# Substitutions in a minibinder against a double zinc ribbon domain-containing protein

The target was a double zinc ribbon domain-containing protein from the Bacteroidota/Chlorobiota group.

Target sequence: MSAPSFHTPMLRRLREGWRGVLDLLYPARCLACGDRALEPHLPLCTGCLRRLERADAATVTAALHRFEGLAPACTVGVALWRFDKGGVLQQLQHALKYQNRPAYGLPLGRLMAEACTDAGFPTPDVIVPVPLHRRRYLERGYNQSAWLARGLAERLGVPADATVLTRPVATRSQTHLDADARWQNVQDAFAVTTPQAVSGRQVLLVDDVMTTGATAAAALRTLQAAGAAGTAFVALALAR

Starting binder: SALKKLFEAESRVFLNMAKSVMSQLGLDDVYKEFLPLFEKEFAKVVDSQDPQEHREFGEDQFALFEQRVIENTQ

Here is the predicted structure of the unmutated complex.
């Protein structure tokens, strides 16, 4: 339970002023269609935003409950949107991952927070991003899920902590590993560095894209083993 | 080019603001760590002919500056 920063109102005013300067010098355009009719806090216009398909609320929780070692009573999940191959969401996710656009994560994280609230999630004590593999972090220079987590934290009024969960250097990727060997690597991919940060707490895990849920399930299992009282998961997108 | 000169001037305004704010908060060491990271990213986009790259750089650098102030004042 930390006190709010005394400097938060000053930083908010500076941010609004700086955004005004940038708007004057470099008018924003929609990432998807190039139109200037943007939502004030998103890189997308209203039309492109409305083309995004919401993910079914129950699908993520059901997928997570299929993994062994998770306590179903303490595990819920949601995704904001359904992944659209070749569409607007793929363009946005590509910008987050590969084009060094961490600031896009903040407004997206705020929307993800609304999805958590709409799904009836317990109020988290801490928000934890899924860490990148160490090699991928060195290549990219930032963790996109950490920026989403910060946007969630701002909207929900709870701390985000990117140091709680780590993804240690995995054994060398083998081109001939079968599916069972790949699953074994994912199962043990995560460690909690600070069990005190999760023990007895409600933890919200954040990632950008969920497919089968194996990565999310491995991370959630690690958090539960470290003593989390409950876990929830949110993704920006559900991919088939 | 005129776009490059505009970006350079805008970036100096940002750095002056960031330095002033951090100095007033007793965070001069944080600014000294921030500046070379800013310059590294600035060099990647300074010659870009796409104003959107300059806008996005400005947004991202403010977010990073804000994060460092929050981390070091809580």
């Amino acid at each position: 339970m930390s006190a709010p920063s005394f400097h938060t109102p000053m930083l908010r005013r500076l941010r609004e002023g700086w955004r005004g300067v940038l708007d004057l010098l470099y008018p924003a355009r929609c990432l998807a269609c190039g139109d200037r009719a943007l939502e004030p806090h998103l890189p997308l216009c209203t039309g492109c935003l409305r083309r995004l398909e919401r993910a079914d609320a129950a699908t993520v929780t059901a997928a997570l409950h299929r993994f062994e070692g998770l306590a179903p009573a303490c595990t819920v999940g949601v995704a904001l949107w359904r992944f659209d191959k070749g569409g607007v969401l793929q363009q946005l996710q590509h910008a987050l991952k590969y084009q060094n656009r961490p600031a896009y994560g903040l407004p997206l994280g705020r929307l993800m927070a609304e999805a958590c609230t709409d799904a009836g999630f317990p109020t988290p004590d801490v928000i934890v991003p899924v860490p990148l593999h160490r090699r991928r972090y060195l290549e990219r220079g930032y963790n996109q899920s950490a920026w989403l987590a910060r946007g969630l934290a701002e909207r929900l009024g709870v701390p985000a902590d990117a140091t709680v969960l780590t993804r240690p250097v995995a054994t060398r990727s083998q081109t001939h590993l079968d599916a069972d060997a790949r699953w074994q690597n994912v199962q043990d991919a995560f460690a909690v560095t600070t069990p005190q940060a999760v023990s007895g707490r409600q933890v919200l895990l954040v990632d950008d894209v969920m497919t089968t849920g194996a990565t999310a399930a491995a991370a959630l299992r690690t958090l539960q083993a470290a003593g989390a009282a409950g876990t929830a998961f949110v993704a920006l997108a559900l991919a088939r | 080019s005129a776009l490059k000169k505009l970006f350079e001037a805008e970036s100096r305004v940002f750095l002056n603001m960031a330095k002033s704010v951090m100095s007033q908060l007793g965070l001069d060491d944080v600014y000294k760590e921030f500046l070379p990271l800013f310059e590294k990213e600035f060099a990647k986009v300074v010659d870009s002919q796409d104003p959107q790259e300059h806008r996005e750089f400005g947004e991202d650098q403010f977010a990073l500056f804000e994060q460092r102030v929050i981390e070091n004042t809580q």

All structures and outcomes were computational predictions, without experimental confirmation.

## H to V at position 54

With H to V at position 54, the predicted complex appeared as stable as the starting design's. Both side chains, in binder helix 3, rested against target Y26, suggesting that this contact did not require an imidazole. The substitution was not kept.

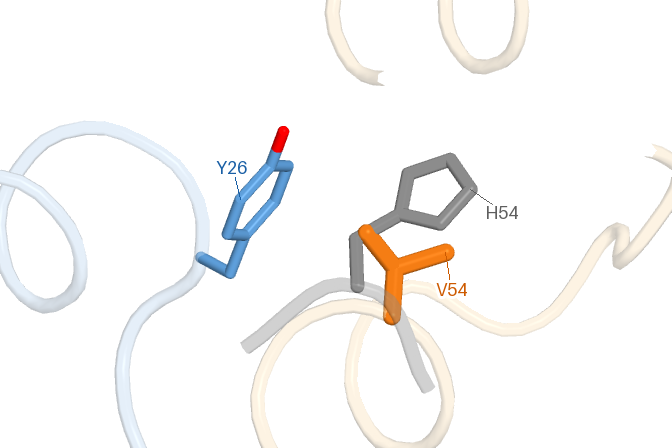
H to V at position 54 beside target Y26, with the old side chain gray, the new one orange and target residues blue. Here and below, any dashes link polar atoms that lie close in one sampled model; the text follows the consensus of the predictions, so the two can differ.

## R to A at position 55

R to A at position 55 reduced predicted target engagement and was discarded. The arginine had formed a salt bridge with target D23 and hydrogen bonds to the L22 and Y26 backbone. Alanine can supply neither, which may explain why the variant could not be placed reliably.

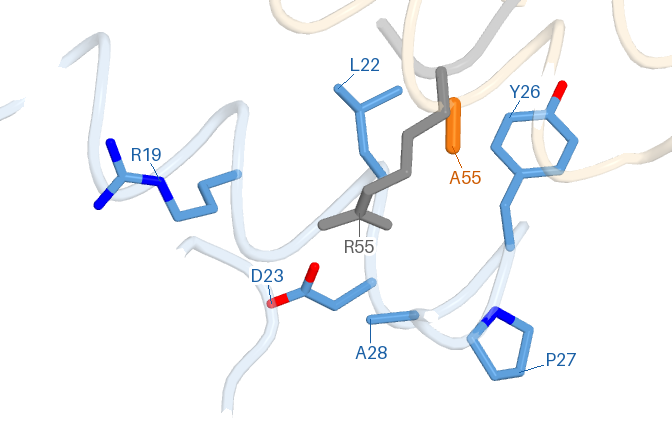
R to A at position 55, with target L22, D23, Y26 and A28.

## F to E at position 42

F to E at position 42 was neutral for predicted affinity. Neither residue, in binder helix 2, touched the target consistently, and the phenylalanine was retained.

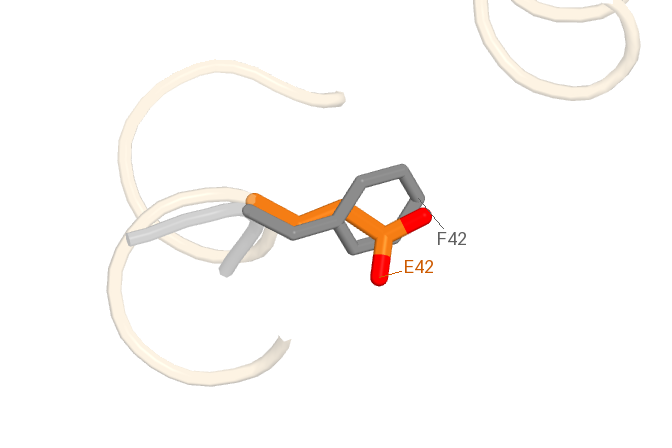
F to E at position 42, with no target residue close enough to draw.

## F to L at position 14

F to L at position 14 left modelled binding about the same. Leucine preserved this helix 1 contact with target W18, so an aliphatic side chain apparently sufficed. It was not adopted.

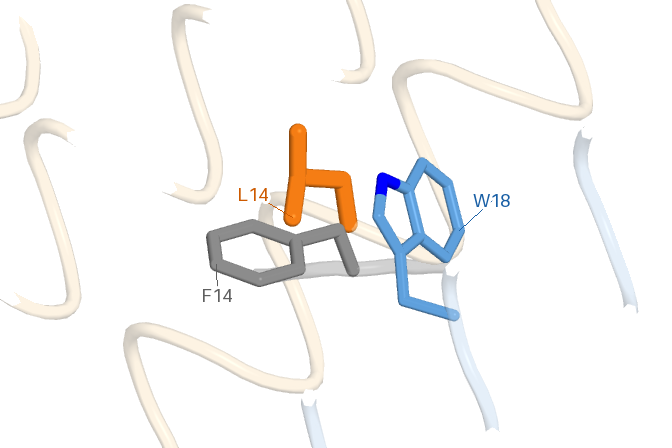
F to L at position 14, with target W18.

## P to D at position 51

After P to D at position 51, expected affinity held steady. Proline had only grazed target Y26; aspartate made fuller contact without evident benefit, and the starting design remained in use.

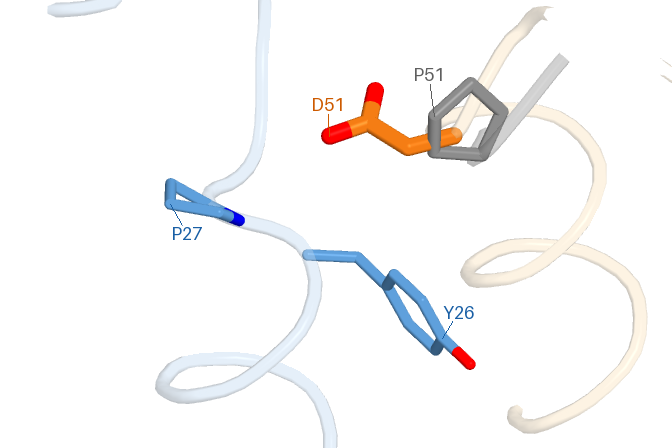
P to D at position 51, with target Y26 and P27.

## F to L at position 62

Carrying F to L at position 62, the predicted complex appeared more stable, and this variant became the working design. Leucine kept contact with target R15 and W18 but lost L14, while binder E59 gained a salt bridge to target R19. Other hydrogen bonds disappeared, so the contacts did not clearly explain the gain.

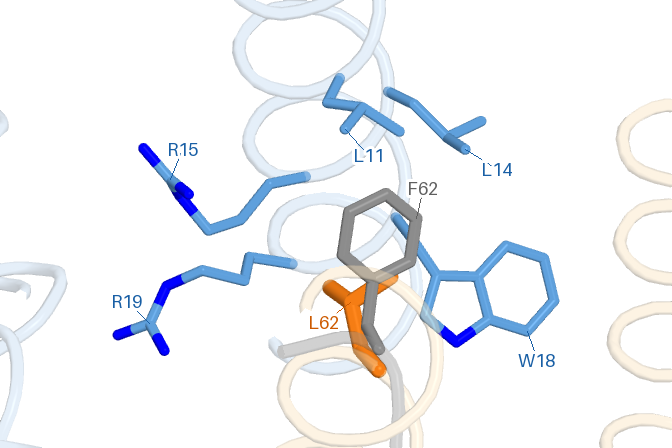
F to L at position 62, with target L14, R15, W18 and R19.

## E to A at position 66

E to A at position 66 lowered predicted engagement relative to the working design and was dropped. Alanine still touched target R15 but could not form the glutamate's salt bridge to it, the likely cause of the decline.

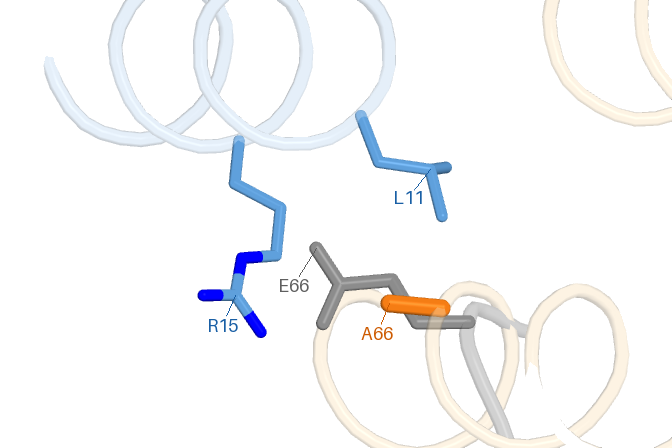
E to A at position 66, with target L11 and R15.

## L to F at position 62 and L to E at position 64

Together, L to F at position 62 and L to E at position 64 greatly reduced predicted affinity and were rejected. No dependable binding arrangement emerged. Because the starting design had accommodated F62, the glutamate was implicated: it put a charge where leucine had lain against the hydrophobic ring of target W147.

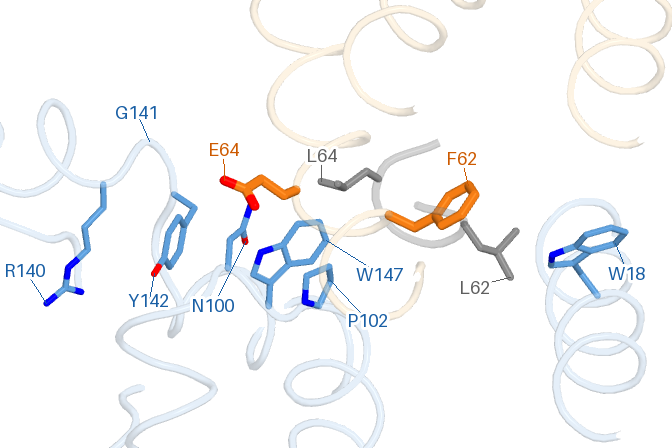
L to F at position 62 and L to E at position 64, overlaid on the earlier design's pose, with target W18, P102 and W147.

## E to L at position 59 and L to F at position 62

E to L at position 59 with L to F at position 62 improved modelled binding, giving a new working design. Binder E59 had paired with target R19 but also sat near the like-charged D23. Leucine instead nestled against target R19 and L22, while the restored F62 regained target L14.

This variant differed from the already surpassed starting design only at position 59, which isolated the leucine's benefit. Removing repulsion and adding nonpolar contact probably outweighed giving up the charge.

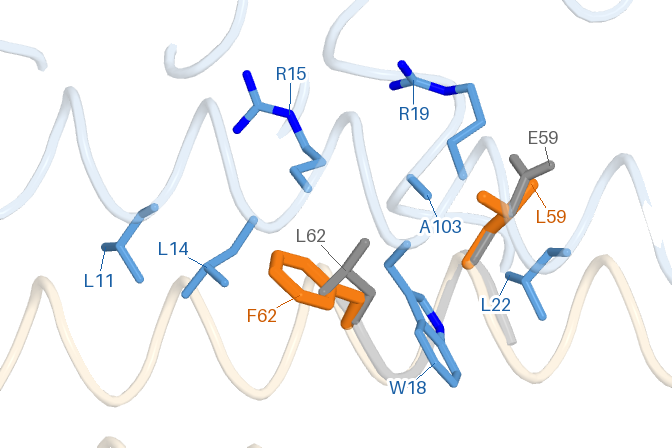
E to L at position 59 and L to F at position 62, with target L14, W18, R19 and L22.

## G to Y at position 58 and Q to E at position 67

After G to Y at position 58 and Q to E at position 67, expected affinity fell sharply, and neither was kept. Tyrosine touched target W18, L22 and Y26, but the glycine's backbone hydrogen bond to W18 vanished, as did binder E10's contacts with W18 and L22. Position 67 stayed against target W147. Crowding at position 58 was plausible, although the two effects could not be separated.

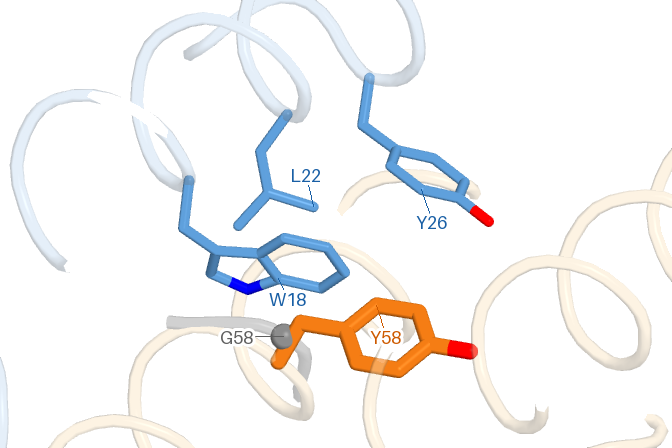
G to Y at position 58, with target W18, L22 and Y26.

## Q to K at position 52 and E to S at position 56

With Q to K at position 52 and E to S at position 56, the predicted complex appeared far less stable, and both were discarded. The glutamine had hydrogen-bonded to the backbone of target P27 and R29, whereas lysine only brushed R29. Serine lost the glutamate's salt bridge to target R101 and hydrogen bond to Y104. The binder shifted position, and either loss could have been responsible.

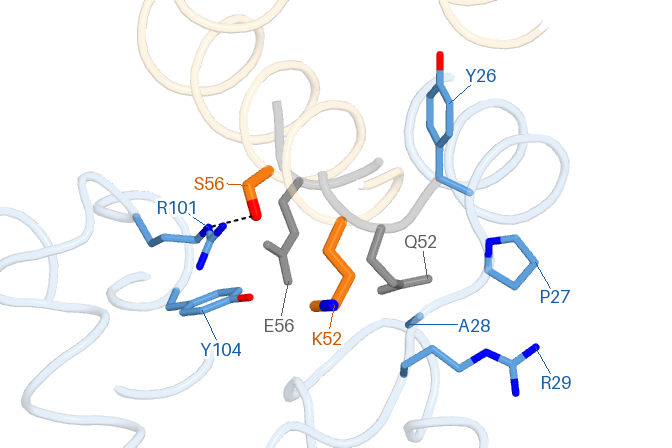
Q to K at position 52 and E to S at position 56, with target P27, R29, R101 and Y104.

## A to V at position 63

A to V at position 63 improved predicted engagement and entered the working design. Valine kept the contacts with target A103 and W147 and also reached P102 and L106, apparently filling this hydrophobic patch more completely. The alanine's backbone hydrogen bond to target R150 was lost, but binder Q67 formed one to that arginine.

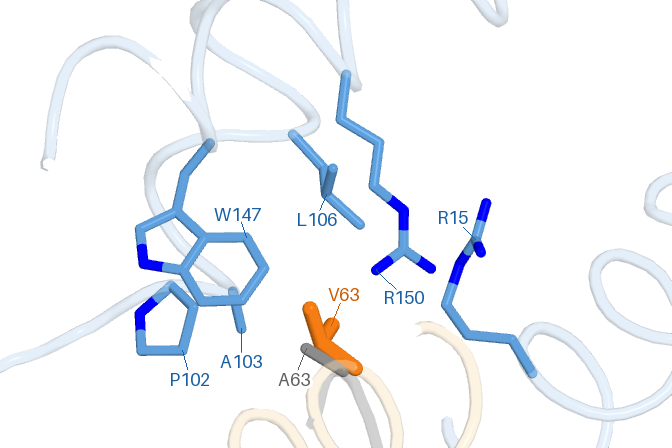
A to V at position 63, with target P102, A103, L106, W147 and R150.

## E to M at position 56

E to M at position 56 severely reduced predicted affinity and was rejected. The variant's placement on the target was uncertain. Methionine, like serine earlier, lacked the carboxylate that had engaged target R101 and Y104, suggesting that those polar interactions anchored the binder.

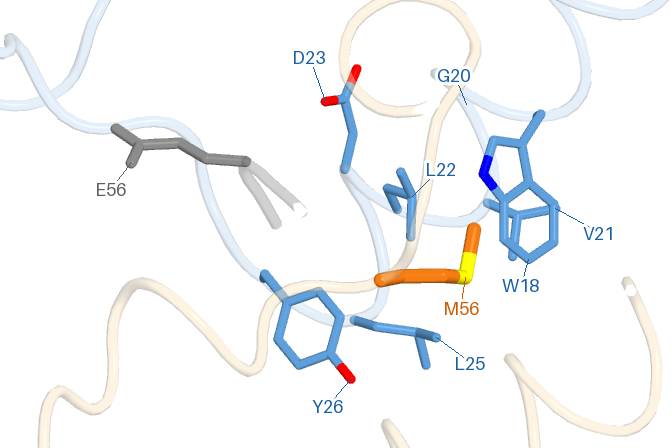
E to M at position 56, overlaid on the earlier design's pose, with target W18, L22, D23 and Y26.

## L to I at position 3 and L to F at position 59

L to I at position 3 with L to F at position 59 weakened modelled binding considerably, and the pair was dropped. Position 3 lost a marginal contact with target Y26, while phenylalanine met target R19 and L22 as leucine had. The ring may have fitted poorly, but the contacts neither explained the decline nor singled out one substitution.

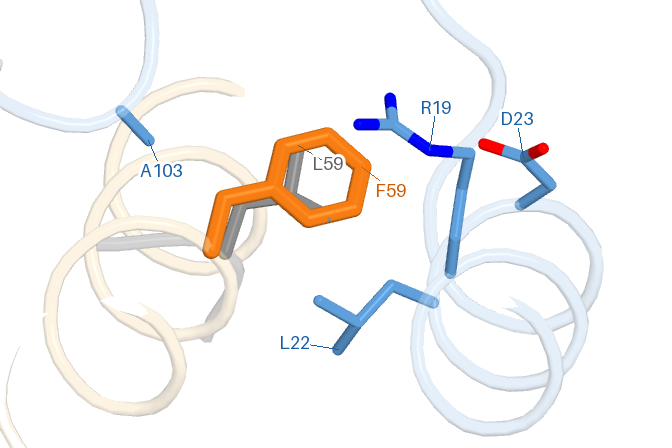
L to F at position 59, with target R19, L22 and D23.

## R to K at position 55 and L to I at position 64

After R to K at position 55 and L to I at position 64, expected affinity dropped steeply, and neither was retained. No trustworthy complex was obtained. Lysine kept the charge but lacked the guanidinium suited to engaging both target D23 and the Y26 backbone. Isoleucine changed the shape presented to target P102 and W147. Either could have contributed.

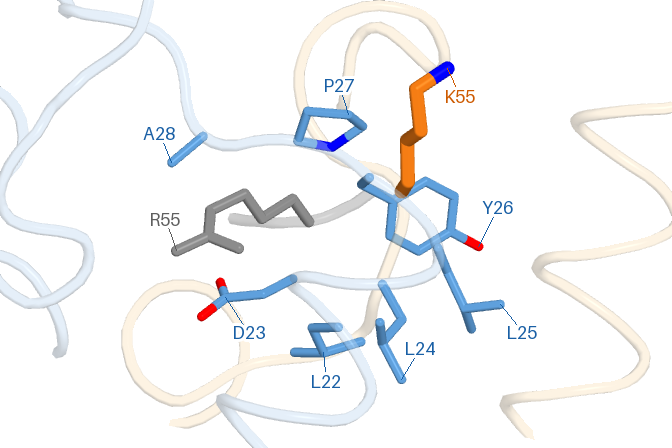
R to K at position 55, overlaid on the earlier design's pose, with target D23, Y26 and A28.

## G to V at position 58

Carrying G to V at position 58, the predicted complex appeared much less stable, and glycine was kept. Valine contacted target W18 and L22, but the backbone hydrogen bond to W18 disappeared, and binder L6 and E10 lost target L25. As with tyrosine, added bulk probably prevented the helix from approaching closely.

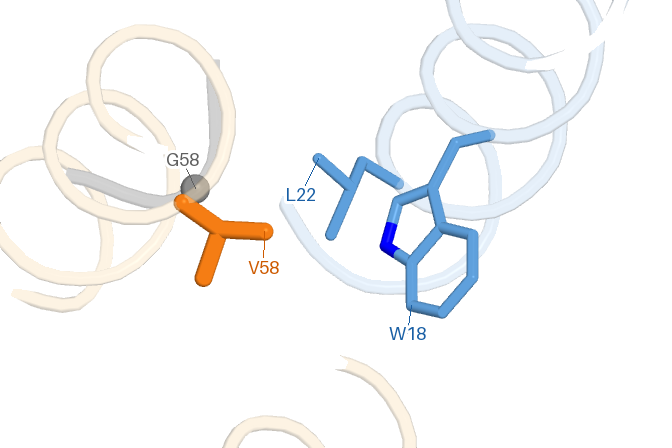
G to V at position 58, with target W18 and L22.

## Final design and target preferences

The best design carried E to L at position 59 and A to V at position 63. Its interface was confidently modelled, and its predicted binding far exceeded that of the starting design.

Final binder: SALKKLFEAESRVFLNMAKSVMSQLGLDDVYKEFLPLFEKEFAKVVDSQDPQEHREFGLDQFVLFEQRVIENTQ

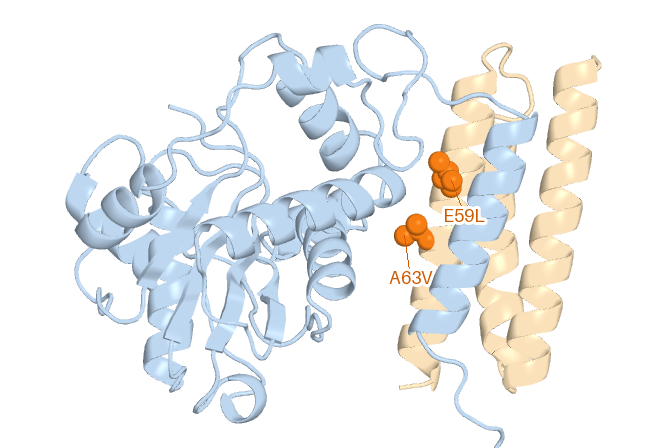
The final complex, with the target pale blue, the binder pale orange and side chains differing from the start as orange spheres.

The predictions favored an interface carried mainly by binder helix 3, with helix 1 contacting target W18, L25 and Y26. They favored an arginine at position 55 for target D23 and the neighboring backbone, a glutamate at 56 for R101 and Y104, and another at 66 for R15. Binder Q52 and D60 also made polar contacts, although neither was tested alone.

Between these, the predictions favored moderately sized hydrophobic side chains: leucine at 59 against target R19 and L22, valine at 63 against P102, A103, L106 and W147, and leucine at 64 against W147. Position 62 accepted phenylalanine or leucine, and positions 14, 42, 51 and 54 tolerated the substitutions tried. The predictions disfavored bulk in place of G58, an acidic residue at 64, and removal of the charges at 55, 56 or 66.